# Tuning an antibody Fv against a bacterial GFA family protein

The surface that this antibody covers on its target, a bacterial GFA family protein, is built from strands, flanking loops and short stretches of helix. Small hydrophobic side chains lie among arginines, a lysine and several acidic residues, and the C-terminal segment runs alongside. All structures and binding effects described here come from calculation rather than experiment.

Target sequence: MTESESVPISGGCLCGAIRWEADLPPRASVLCHCDTCRRATGAGAVGWLVFDIAVFRFVRGEPQTYHTDTQADRTFCSTCGTPLTYHHSADRPGDMDVTSGSADAPDDRPPTKDIFVEEKLTWTTRAEGPHSRCDTNNTREIAQ

Starting Fv: VH: QVQLQQPGAELVKPGASVKLSCKASGYLADYDYIHWVKQRPGHGLEWIGEIDPDDGETNYNEKIQKKATLTADKSSSTAFMQLSSLTSEDSAVYYCARTMGPGYFDVWGAGTTVTVSS VL: DILLTQSPAILSVSPGERVSFSCRASQSVSAYLHWYQQRTNGSPRLLIKYATYSESGIPSRFSGSGSGTDFTLSINSVESEDIANYYCQQDVSYPLTFGSGTKLEIK

Modelled complex:
């Protein structure tokens, strides 16, 4: 029996109408610089917590979905506008990406990699910290 | 839907080197890692190491002989493992596999059978 | 290194029987234990992730249980296509390690 894992990981929208939980930590934490993420959120870059879809659920409310031209589903709170999830059923059927800013403890899992860096705005900076999941002494965060 | 393509077989002489390829087709996210796993005949599975094909960063199983060097070519979506100073103990099937972060391997190549023959 | 011990080495059962595979870790891996099937001449195939979660497309007869150090894979009604070796794997600590495997045979 282990006591090292803080579960469930949780978050939600600004107004509280939508809440989500994940039973296990994300598989990855990334900072995305792509144009479509910028337009979908209005932010210069977007942090994502990448969960296995099997461990992720909405526990309060139902978000609204925008289905993109690229066969992805982006969800957001219809009341306050908070962007919540991204899911591409064809390319990444097992992943549910959740905005890092919607997490209750967003500093707990900082991004370890920048993606779509070729689309990065000239005035934004890359994520601080390690750019490899191996930089933390070869130990998952559950050992904390 | 990523697929990993590996050549089927390599026959090599003792003392030589071989470079095994693992070509990704379909979608491979920038944060996916390519891992290499060894399986000797009649034995289980042994993790060799991993490479981030985006920036070339590697992590190796330090408990195993330093036989392998992992590289990647981002433009061709291909990861490579070079095995050097081959002996009969290196005869095995070598799989490449994919995961994101620490995790499970949801996509596997078909494996390359390396035979080291005197 | 985290040692994963699988027992028994060989399971022989008749079609339709329930079978269980054991994997025991030398230290806690929490829920970070995964199960694979490998048929003769095939690549490993992910069955169960995080001890209890079925991978998409895996038949419902496969299930997993356990946490910490003691884990079980079960097939509730064995079919002939289930003849294979079964491996557990942990991802809590590098190096990533696999269990020694259990071979399933059909009588």
């Amino acid at each position: 029996m282990t006591e090292s894992e803080s579960v469930p990981i949780s978050g939600g929208c600004l107004c509280g109408a939508i809440r989500w939980e994940a039973d296990l930590p994300p598989r990855a934490s990334v900072l995305c610089h792509c144009d479509t993420c910028r337009r979908a959120t209005g932010a210069g870059a977007v942090g994502w917590l990448v969960f296995d879809i099997a461990v992720f659920r909405f526990v309060r409310g139902e978000p609204q979905t925008y289905h993109t031209d690229t066969q992805a589903d982006r969800t957001f709170c219809s009341t306050c506008g908070t962007p919540l999830t991204y899911h591409h059923s064809a390319d990444r059927p097992g992943d549910m990406d959740v905005t890092s800013g919607s997490a209750d403890a967003p500093d707990d899992r900082p991004p370890t990699k920048d993606i779509f860096v070729e689309e990065k705005l000239t005035w934004t900076t890359r994520a601080e910290g390690p750019h490899s999941r191996c930089d933390t002494n070869n130990t998952r965060e559950i050992a904390q | 839907q990523v697929q990993l393509q590996q050549p089927g077989a390599e026959l090599v002489k003792p003392g030589a080197s071989v470079k095994l390829s693992c070509k990704a087709s379909g979608y491979l996210a920038d944060y996916d890692y390519i891992h290499w796993v060894k399986q000797r005949p009649g034995h289980g599975l042994e993790w060799i190491g991993e490479i981030d094909p985006d920036d070339g960063e590697t992590n190796y199983n330090e408990k195993i002989q330093k036989k392998a060097t992992l590289t990647a070519d981002k433009s061709s979506s291909t990861a490579f493992m070079q095995l050097s100073s081959l002996t009969s103990e290196d005869s095995a099937v070598y799989y490449c596999a994919r995961t994101m972060g620490p995790g499970y391997f949801d996509v596997w190549g078909a494996g390359t059978t390396v035979t080291v023959s005197s | 290194d985290i040692l994963l011990t699988q027992s028994p080495a060989i399971l022989s059962v008749s079609p339709g029987e329930r079978v269980s595979f054991s994997c025991r870790a030398s230290q806690s891996v929490s829920a970070y234990l995964h199960w694979y099937q490998q048929r003769t001449n095939g690549s490993p195939r992910l069955l169960i992730k995080y001890a209890t979660y079925s991978e998409s497309g895996i038949p419902s007869r496969f299930s997993g249980s356990g946490s910490g150090t003691d884990f079980t894979l079960s097939i509730n009604s064995v079919e002939s296509e289930d003849i294979a070796n079964y491996y557990c794997q942990q991802d809590v600590s590098y190096p990533l390690t696999f269990g020694s495997g259990t071979k399933l045979e059909i009588k």

Antibody residues are labelled heavy or light and numbered sequentially along each chain, not by an antibody numbering scheme. Residues without a chain label belong to the target. Each mutant is built on and compared with the template, the best design up to that point.

## Mutant 1: heavy Y33D/Y104R, light D91P

In the starting template, heavy Y33 (CDR-H1) rests against R133, and heavy Y104 (CDR-H3) lies against R27 and D52, hydrogen bonding to both. Light D91 (CDR-L3) forms a salt bridge and a backbone hydrogen bond with R140.

The combination is predicted to be deleterious. Heavy R104 pairs with D52 but leaves R27, heavy D33 only grazes R133, and light P91 loses R140 as the Fv moves. One new salt bridge apparently cannot repay these losses.

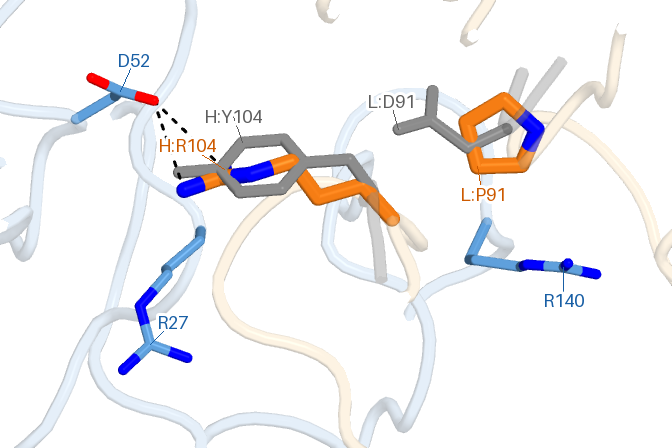
Heavy Y104R and light D91P near R27, D52 and R140, with old side chains in gray, new ones in orange and target residues in blue. Throughout, dashed lines are the polar contacts of just the one model drawn; only those that persist from model to model count as bonds in the text.

## Mutant 2: heavy M100R/P102Y, light V92N

In CDR-H3, heavy M100 contacts R27, A28 and V50, and heavy P102 contacts R133. Light V92 touches I142 and shares a backbone hydrogen bond with R140.

These mutations are predicted to be beneficial, and the mutant becomes the template. Heavy R100 hydrogen bonds to the backbone of D91 and lies along R27 and R92, despite their like charge. Heavy Y102 meets R133, T139 and R140 and bonds backbone to backbone with R27, helped perhaps by the amide hydrogen that proline lacks. Light N92 bonds to T139, and heavy Y31 takes over A28 and V50. The gain may reflect this broader fit, but cannot be assigned to one mutation.

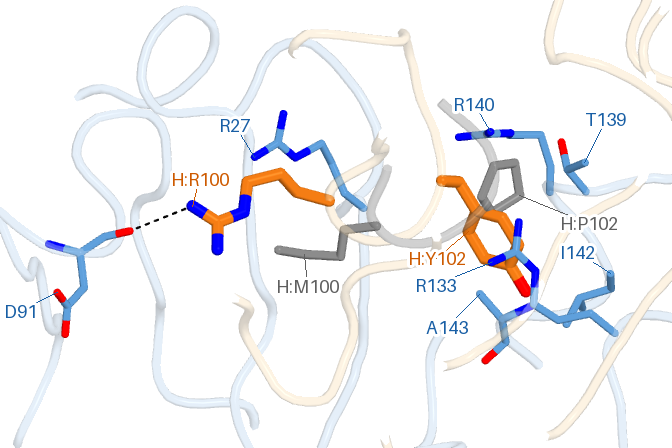
Heavy P102Y and M100R with R27, D91, R133, T139 and R140.

## Mutant 3: heavy Y27R/D30F, light K49Y/Y94R

Heavy Y27 leans on D91 and R92, while heavy D30 touches I115 and bonds through its backbone to K113. Light K49, a framework residue, pairs with D52. Light Y94 hydrogen bonds to R133 and contacts T139 and I142.

The net effect is predicted to be neutral, so the template stays. In a shifted pose, heavy F30 reaches V30, V50 and I115, while the other new side chains make little or no contact. Added hydrophobic burial may offset the lost interactions.

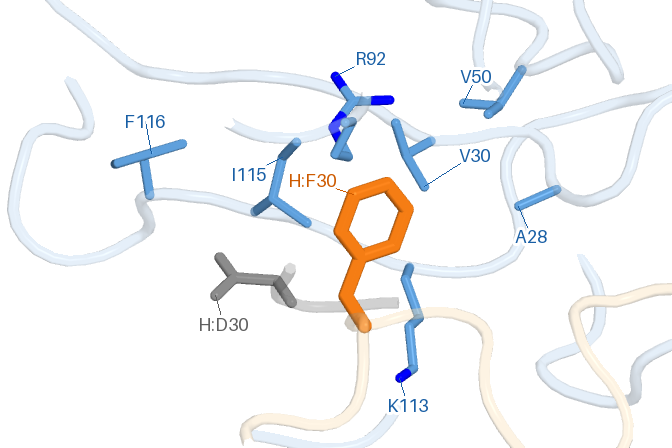
Heavy D30F beside V30, V50, K113 and I115.

## Mutant 4: heavy A29G, light Y32F/Y94F

Heavy A29 only brushes R92. Light Y32 (CDR-L1) lies against P25 and R140, and light Y94 bonds to R133.

Though chemically modest, the changes are predicted to be strongly deleterious. Light F32 keeps P25, but light F94 merely skims H131 and N138. The Fv repositions, and heavy Y27 and D30 lose contacts. A more flexible CDR-H1 or the missing hydroxyls could contribute, but the contacts do not single out a cause.

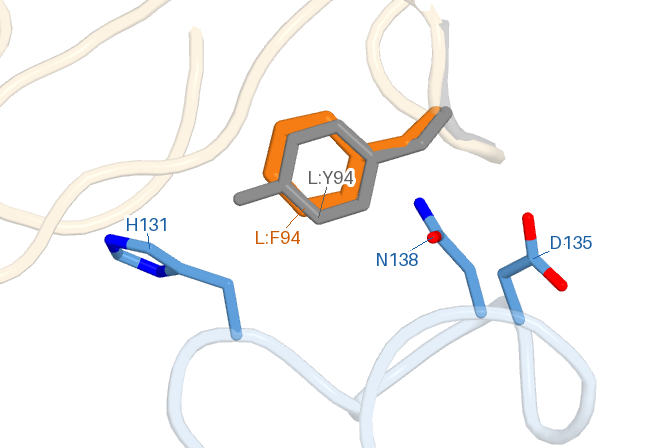
Light Y94F near H131, D135 and N138, with the old binder laid onto the new pose.

## Mutant 5: heavy Y102A, light Y32N

Both tyrosines contact R140. Heavy Y102 also covers R133 and T139, and light Y32 covers P25.

Shrinking them is predicted to be deleterious. Heavy A102 retains the backbone bond to R27 but none of the ring's contacts, light N32 just reaches T136, and the binder shifts. The backbone bond alone seems a poor substitute for aromatic surface.

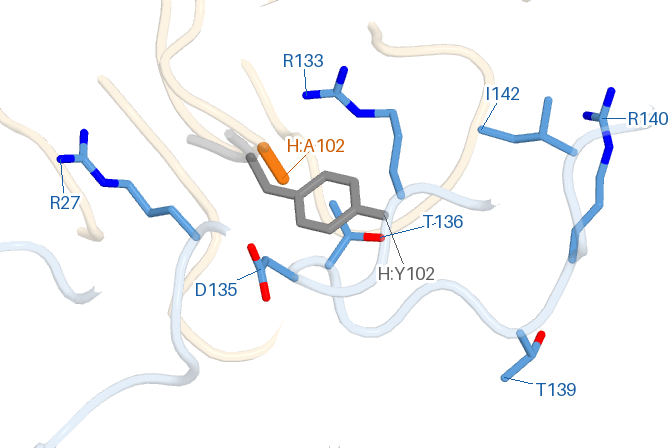
Heavy Y102A with R27, R133, T139 and R140.

## Mutant 6: heavy E57H/Y104N, light Y53N

Heavy E57 (CDR-H2) touches S132, and heavy Y104 bonds to R27 and D52. Light Y53 (CDR-L2) bonds to D23 and covers the helical residues A54 and V55.

This mutant is also predicted to be deleterious. Heavy H57 finds H131 and C134 in an altered pose, but heavy N104 makes no lasting contact and light N53 scarcely reaches A54. Asparagine is probably too short to replace either ring.

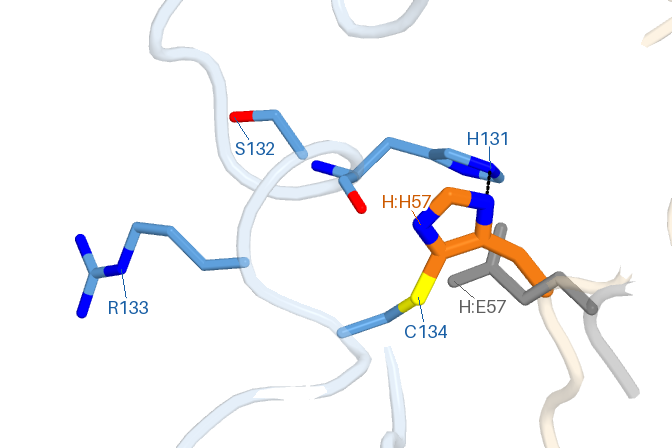
Heavy E57H beside H131, S132, R133 and C134.

## Mutant 7: heavy Y31L/D52E/T58G/G101R

Heavy Y31 sits on A28, V30 and V50 and hydrogen bonds to R92 and D95. Heavy D52 pairs with K113. Heavy T58 lightly touches C134, and heavy G101 skirts R27, A28 and R133.

The set is predicted to be strongly deleterious, and no reliable binding mode emerges. Leucine may fill the tyrosine's site poorly, and an arginine in place of glycine could crowd the nearby target arginines, though neither idea can be checked without a dependable structure.

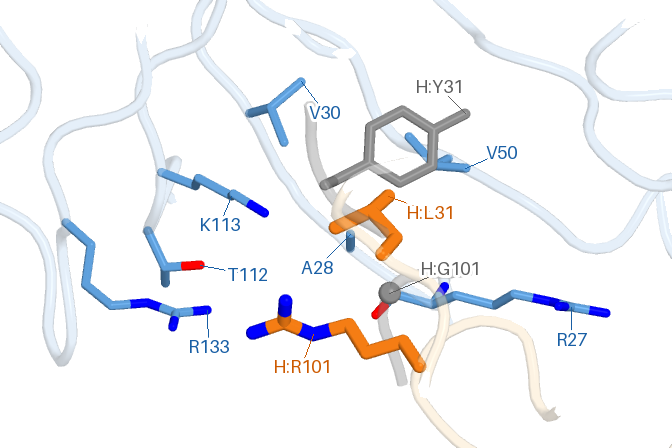
Heavy Y31L and G101R with R27, A28, V30, V50 and R133.

## Mutant 8: heavy D55S/R100S, light N92V

Heavy D55 lies at the edge of K113. Heavy R100 contacts R27, R92 and the backbone of D91, and light N92 bonds through its backbone to T139.

Here the prediction is neutral, and the template is unchanged. Heavy S55 has no steady partner, heavy S100 hydrogen bonds to R27, and light V92 keeps a backbone link to T139. Neither heavy R100 nor light N92 appears essential, probably because backbone bonds survive the exchange of side chains.

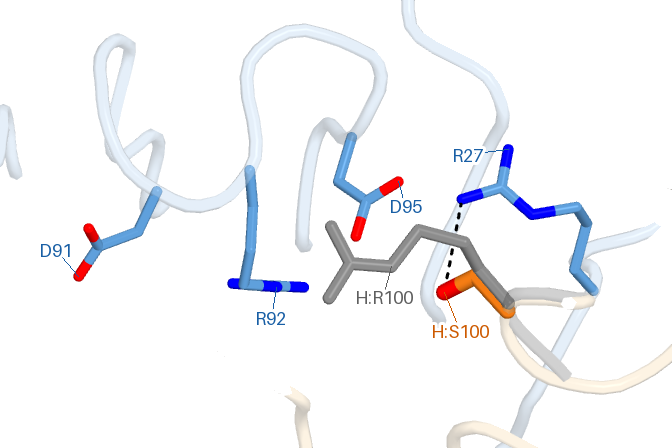
Heavy R100S near R27, D91, R92 and D95.

## Mutant 9: heavy D30M/Y31D/Y33K, light Y32D

Heavy D30 contacts K113 and I115, heavy Y31 covers the patch around V30, and heavy Y33 meets R133. Light Y32 rests on P25 and R140.

A strongly deleterious effect is predicted, with no trustworthy model of the complex. Aspartates would place charge against nonpolar surfaces, and the lysine could repel R133.

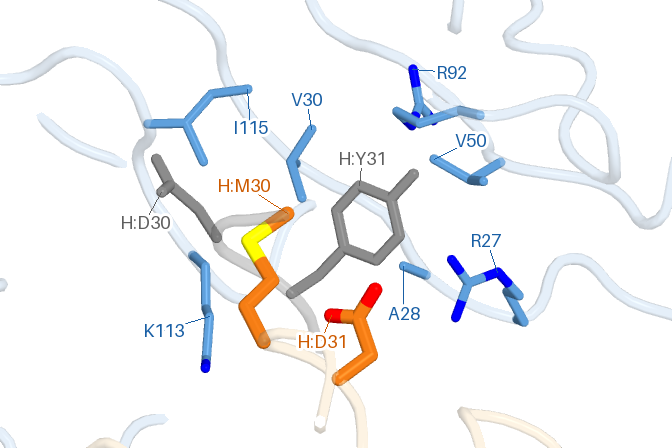
Heavy Y31D and D30M with A28, V30, V50, K113 and I115.

## Mutant 10: heavy D30S/Y31N/E57S/Y104R

Heavy D30 and Y31 together span I115 and the V30 patch. Heavy E57 touches S132, and heavy Y104 links R27 and D52.

Again the mutations are predicted to be strongly deleterious, and the Fv cannot be placed with confidence. Small polar residues probably leave the hydrophobic patch uncovered, while the loss of heavy Y104 may weaken a second site.

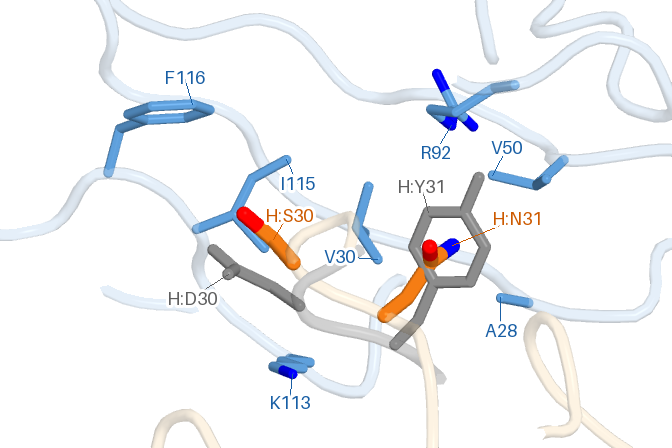
Heavy Y31N and D30S near A28, V30, V50, R92 and I115.

## Mutant 11: heavy T58D, light Y32F/Y50F

Heavy T58 is barely in reach of C134. Light Y32 contacts P25 and R140, and light Y50 lies against L24 and D52.

The result is predicted to be deleterious. Heavy D58 has no stable contact, light F32 keeps only P25, and light F50 retains both neighbors. Heavy Y102 and Y104 lose some packing. A slight loosening around CDR-H3 is possible, but the contacts explain this result poorly.

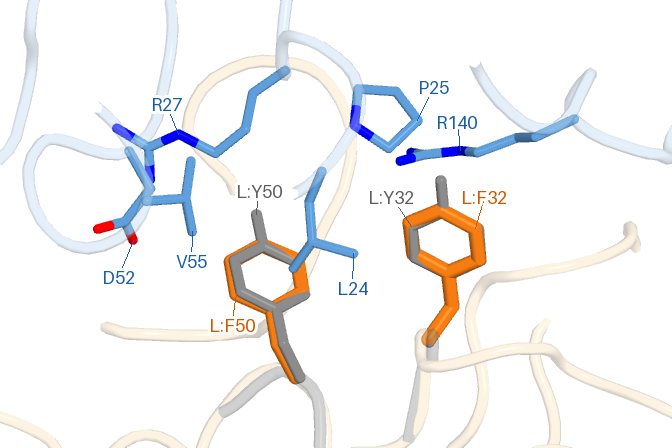
Light Y50F and Y32F with L24, P25, D52 and R140.

## Mutant 12: light Y32R/Y53E/Y94L/L96S

Light Y32 contacts P25 and R140, light Y53 contacts D23, A54 and V55, and light Y94 contacts R133, T139 and I142. Light L96 grazes T139.

Replacing all four is predicted to be strongly deleterious, leaving no credible pose. Much aromatic surface disappears, and like charges may meet, with light R32 near R140 and light E53 near D23.

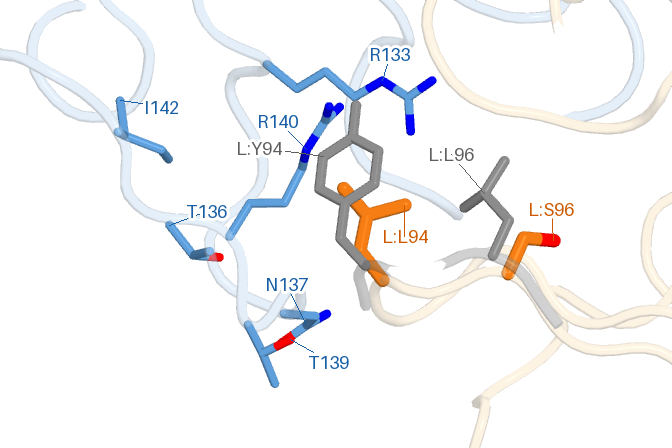
Light Y94L and L96S near R133, T139, R140 and I142.

## Mutant 13: heavy Y33Q/Y102W/Y104K, light Y53W

Heavy Y33 and Y102 both touch R133, and the latter extends to T139 and R140. Heavy Y104 bonds to R27 and D52, while light Y53 bonds to D23 and covers A54 and V55.

This combination is predicted to be strongly deleterious. Light W53 spreads over D23, L24, A54 and V55, but heavy Q33 nearly loses R133. Heavy W102 keeps the R27 backbone bond while its ring moves to N138, and heavy K104 approaches R27 without pairing with D52. Repulsion and lost packing probably outweigh any gain from larger rings.

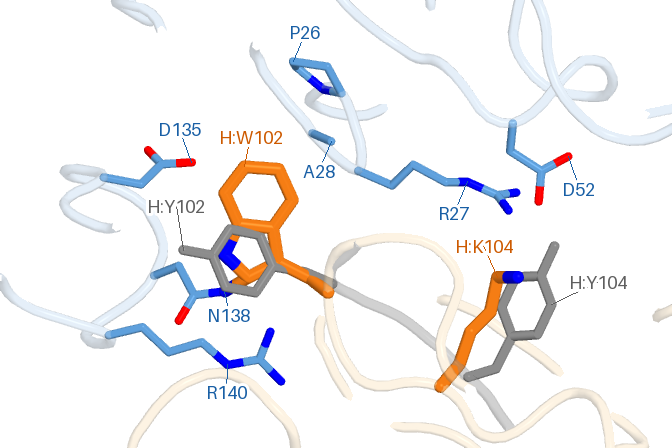
Heavy Y102W and Y104K with R27, D52, N138 and R140.

## Mutant 14: heavy D30E/Y33E/Y104R, light Y94L

Heavy D30 contacts K113 and I115, heavy Y104 bridges R27 and D52, and heavy Y33 and light Y94 both meet R133.

The mutant is predicted to be deleterious. Heavy E33 pairs with R133 and heavy R104 with D52, but heavy R104 also lies near R27, and heavy E30 bonds to the F116 backbone close to the acidic E118. Light L94 moves to C134, and heavy Y102 loses packing. On a surface of mixed charge, a new salt bridge can evidently bring a repulsion with it.

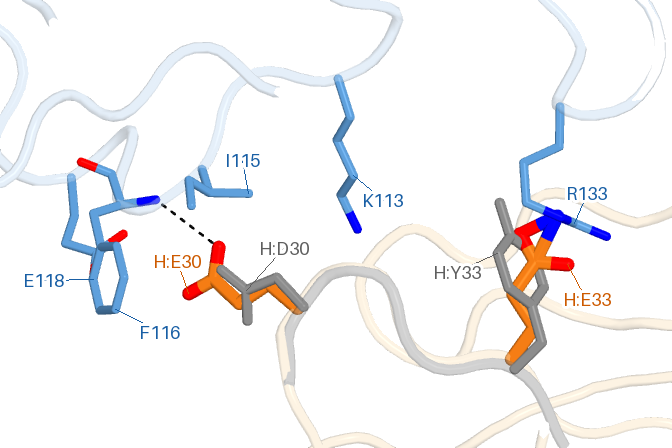
Heavy D30E and Y33E with K113, I115, F116, E118 and R133.

## Mutant 15: light Y32F/K49R/T52K/D91E

Light Y32 contacts P25 and R140, light K49 pairs with D52, and light T52 has no steady partner. Light D91 pairs with R140 and bonds through its backbone to T139.

These changes are predicted to be beneficial and are carried into the template. Light F32 touches P25 and N137, and light R49 preserves the D52 salt bridge. Light K52 remains free and light E91 only brushes N137, while heavy D55 gains a salt bridge to K113. The contacts offer no clear explanation. Since light Y32F also occurs in mutants 4 and 11, its effect may be small or depend on context.

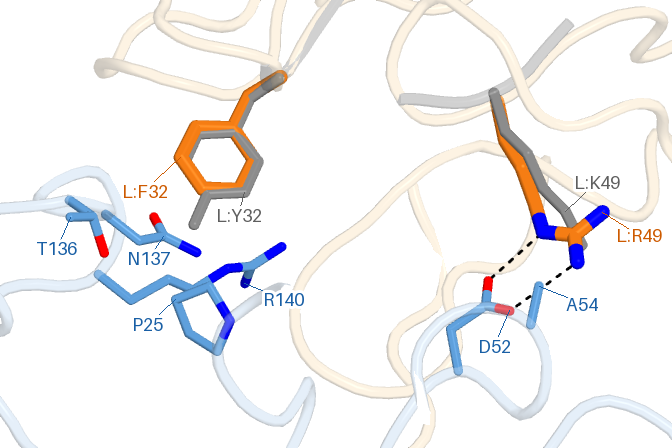
Light Y32F and K49R with P25, D52, N137 and R140.

## Mutant 16: heavy Y31F/D52I

Heavy Y31 covers A28, V30 and V50 and hydrogen bonds to R92 and D95. Heavy D52 forms a salt bridge with K113.

The pair is predicted to be beneficial and is retained. In an adjusted pose, heavy F31 lies against A28, V30, V50 and R92, and heavy I52 against K113. Heavy D30 loses its bond to K113 and approaches E118. The ring at heavy 31 seems to matter more than its hydroxyl, and heavy D54 and D55 still balance the charge of K113, which may make a third aspartate unnecessary. The two mutations are not tested separately.

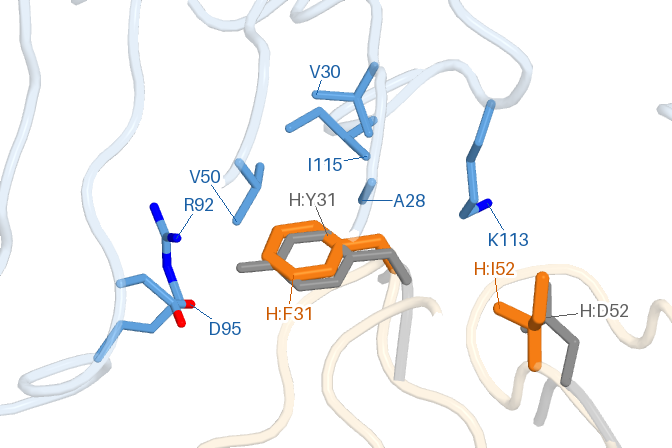
Heavy Y31F and D52I with A28, V30, V50, R92, D95 and K113.

## What the predictions favor on this target

Mutant 16 is the best design overall. It carries heavy Y31F/D52I/M100R/P102Y and light Y32F/K49R/T52K/D91E/V92N, has a confidently modelled interface, and is predicted to bind far better than the starting Fv.

Final Fv: VH: QVQLQQPGAELVKPGASVKLSCKASGYLADFDYIHWVKQRPGHGLEWIGEIIPDDGETNYNEKIQKKATLTADKSSSTAFMQLSSLTSEDSAVYYCARTRGYGYFDVWGAGTTVTVSS VL: DILLTQSPAILSVSPGERVSFSCRASQSVSAFLHWYQQRTNGSPRLLIRYAKYSESGIPSRFSGSGSGTDFTLSINSVESEDIANYYCQQENSYPLTFGSGTKLEIK

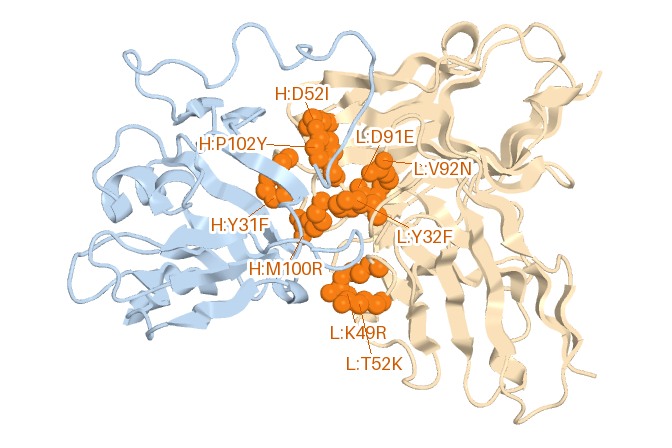
The final complex, with the target in pale blue, the binder in pale orange and the side chains that differ from the start as orange spheres.

Because every mutant combines several changes, preferences at single positions are inferences. Above all, the predictions favor well-placed aromatic rings. Heavy 31 needs phenylalanine or tyrosine over A28, V30 and V50. Tyrosine suits heavy 102, against R27 and R140, and heavy 104, where an uncharged side chain can hydrogen bond to both R27 and D52. Rings at light 32, 50 and 53 cover P25, L24, A54 and V55. Tyrosine is also the safest choice at heavy 33 and light 94, although the latter is replaced in one neutral mutant.

Charges are favored where they have a clear partner: heavy D54 and D55 with K113, light R49 with D52, and light E91, which pairs with R140 in the final model. Heavy 52 accepts a hydrophobic residue alongside K113, and heavy 100 and light 92 tolerate more than one kind of side chain.

The predictions disfavor nonaromatic residues at heavy 31, a positive charge at heavy 104 beside R27, and giving up several interface rings at once, even in exchange for new salt bridges.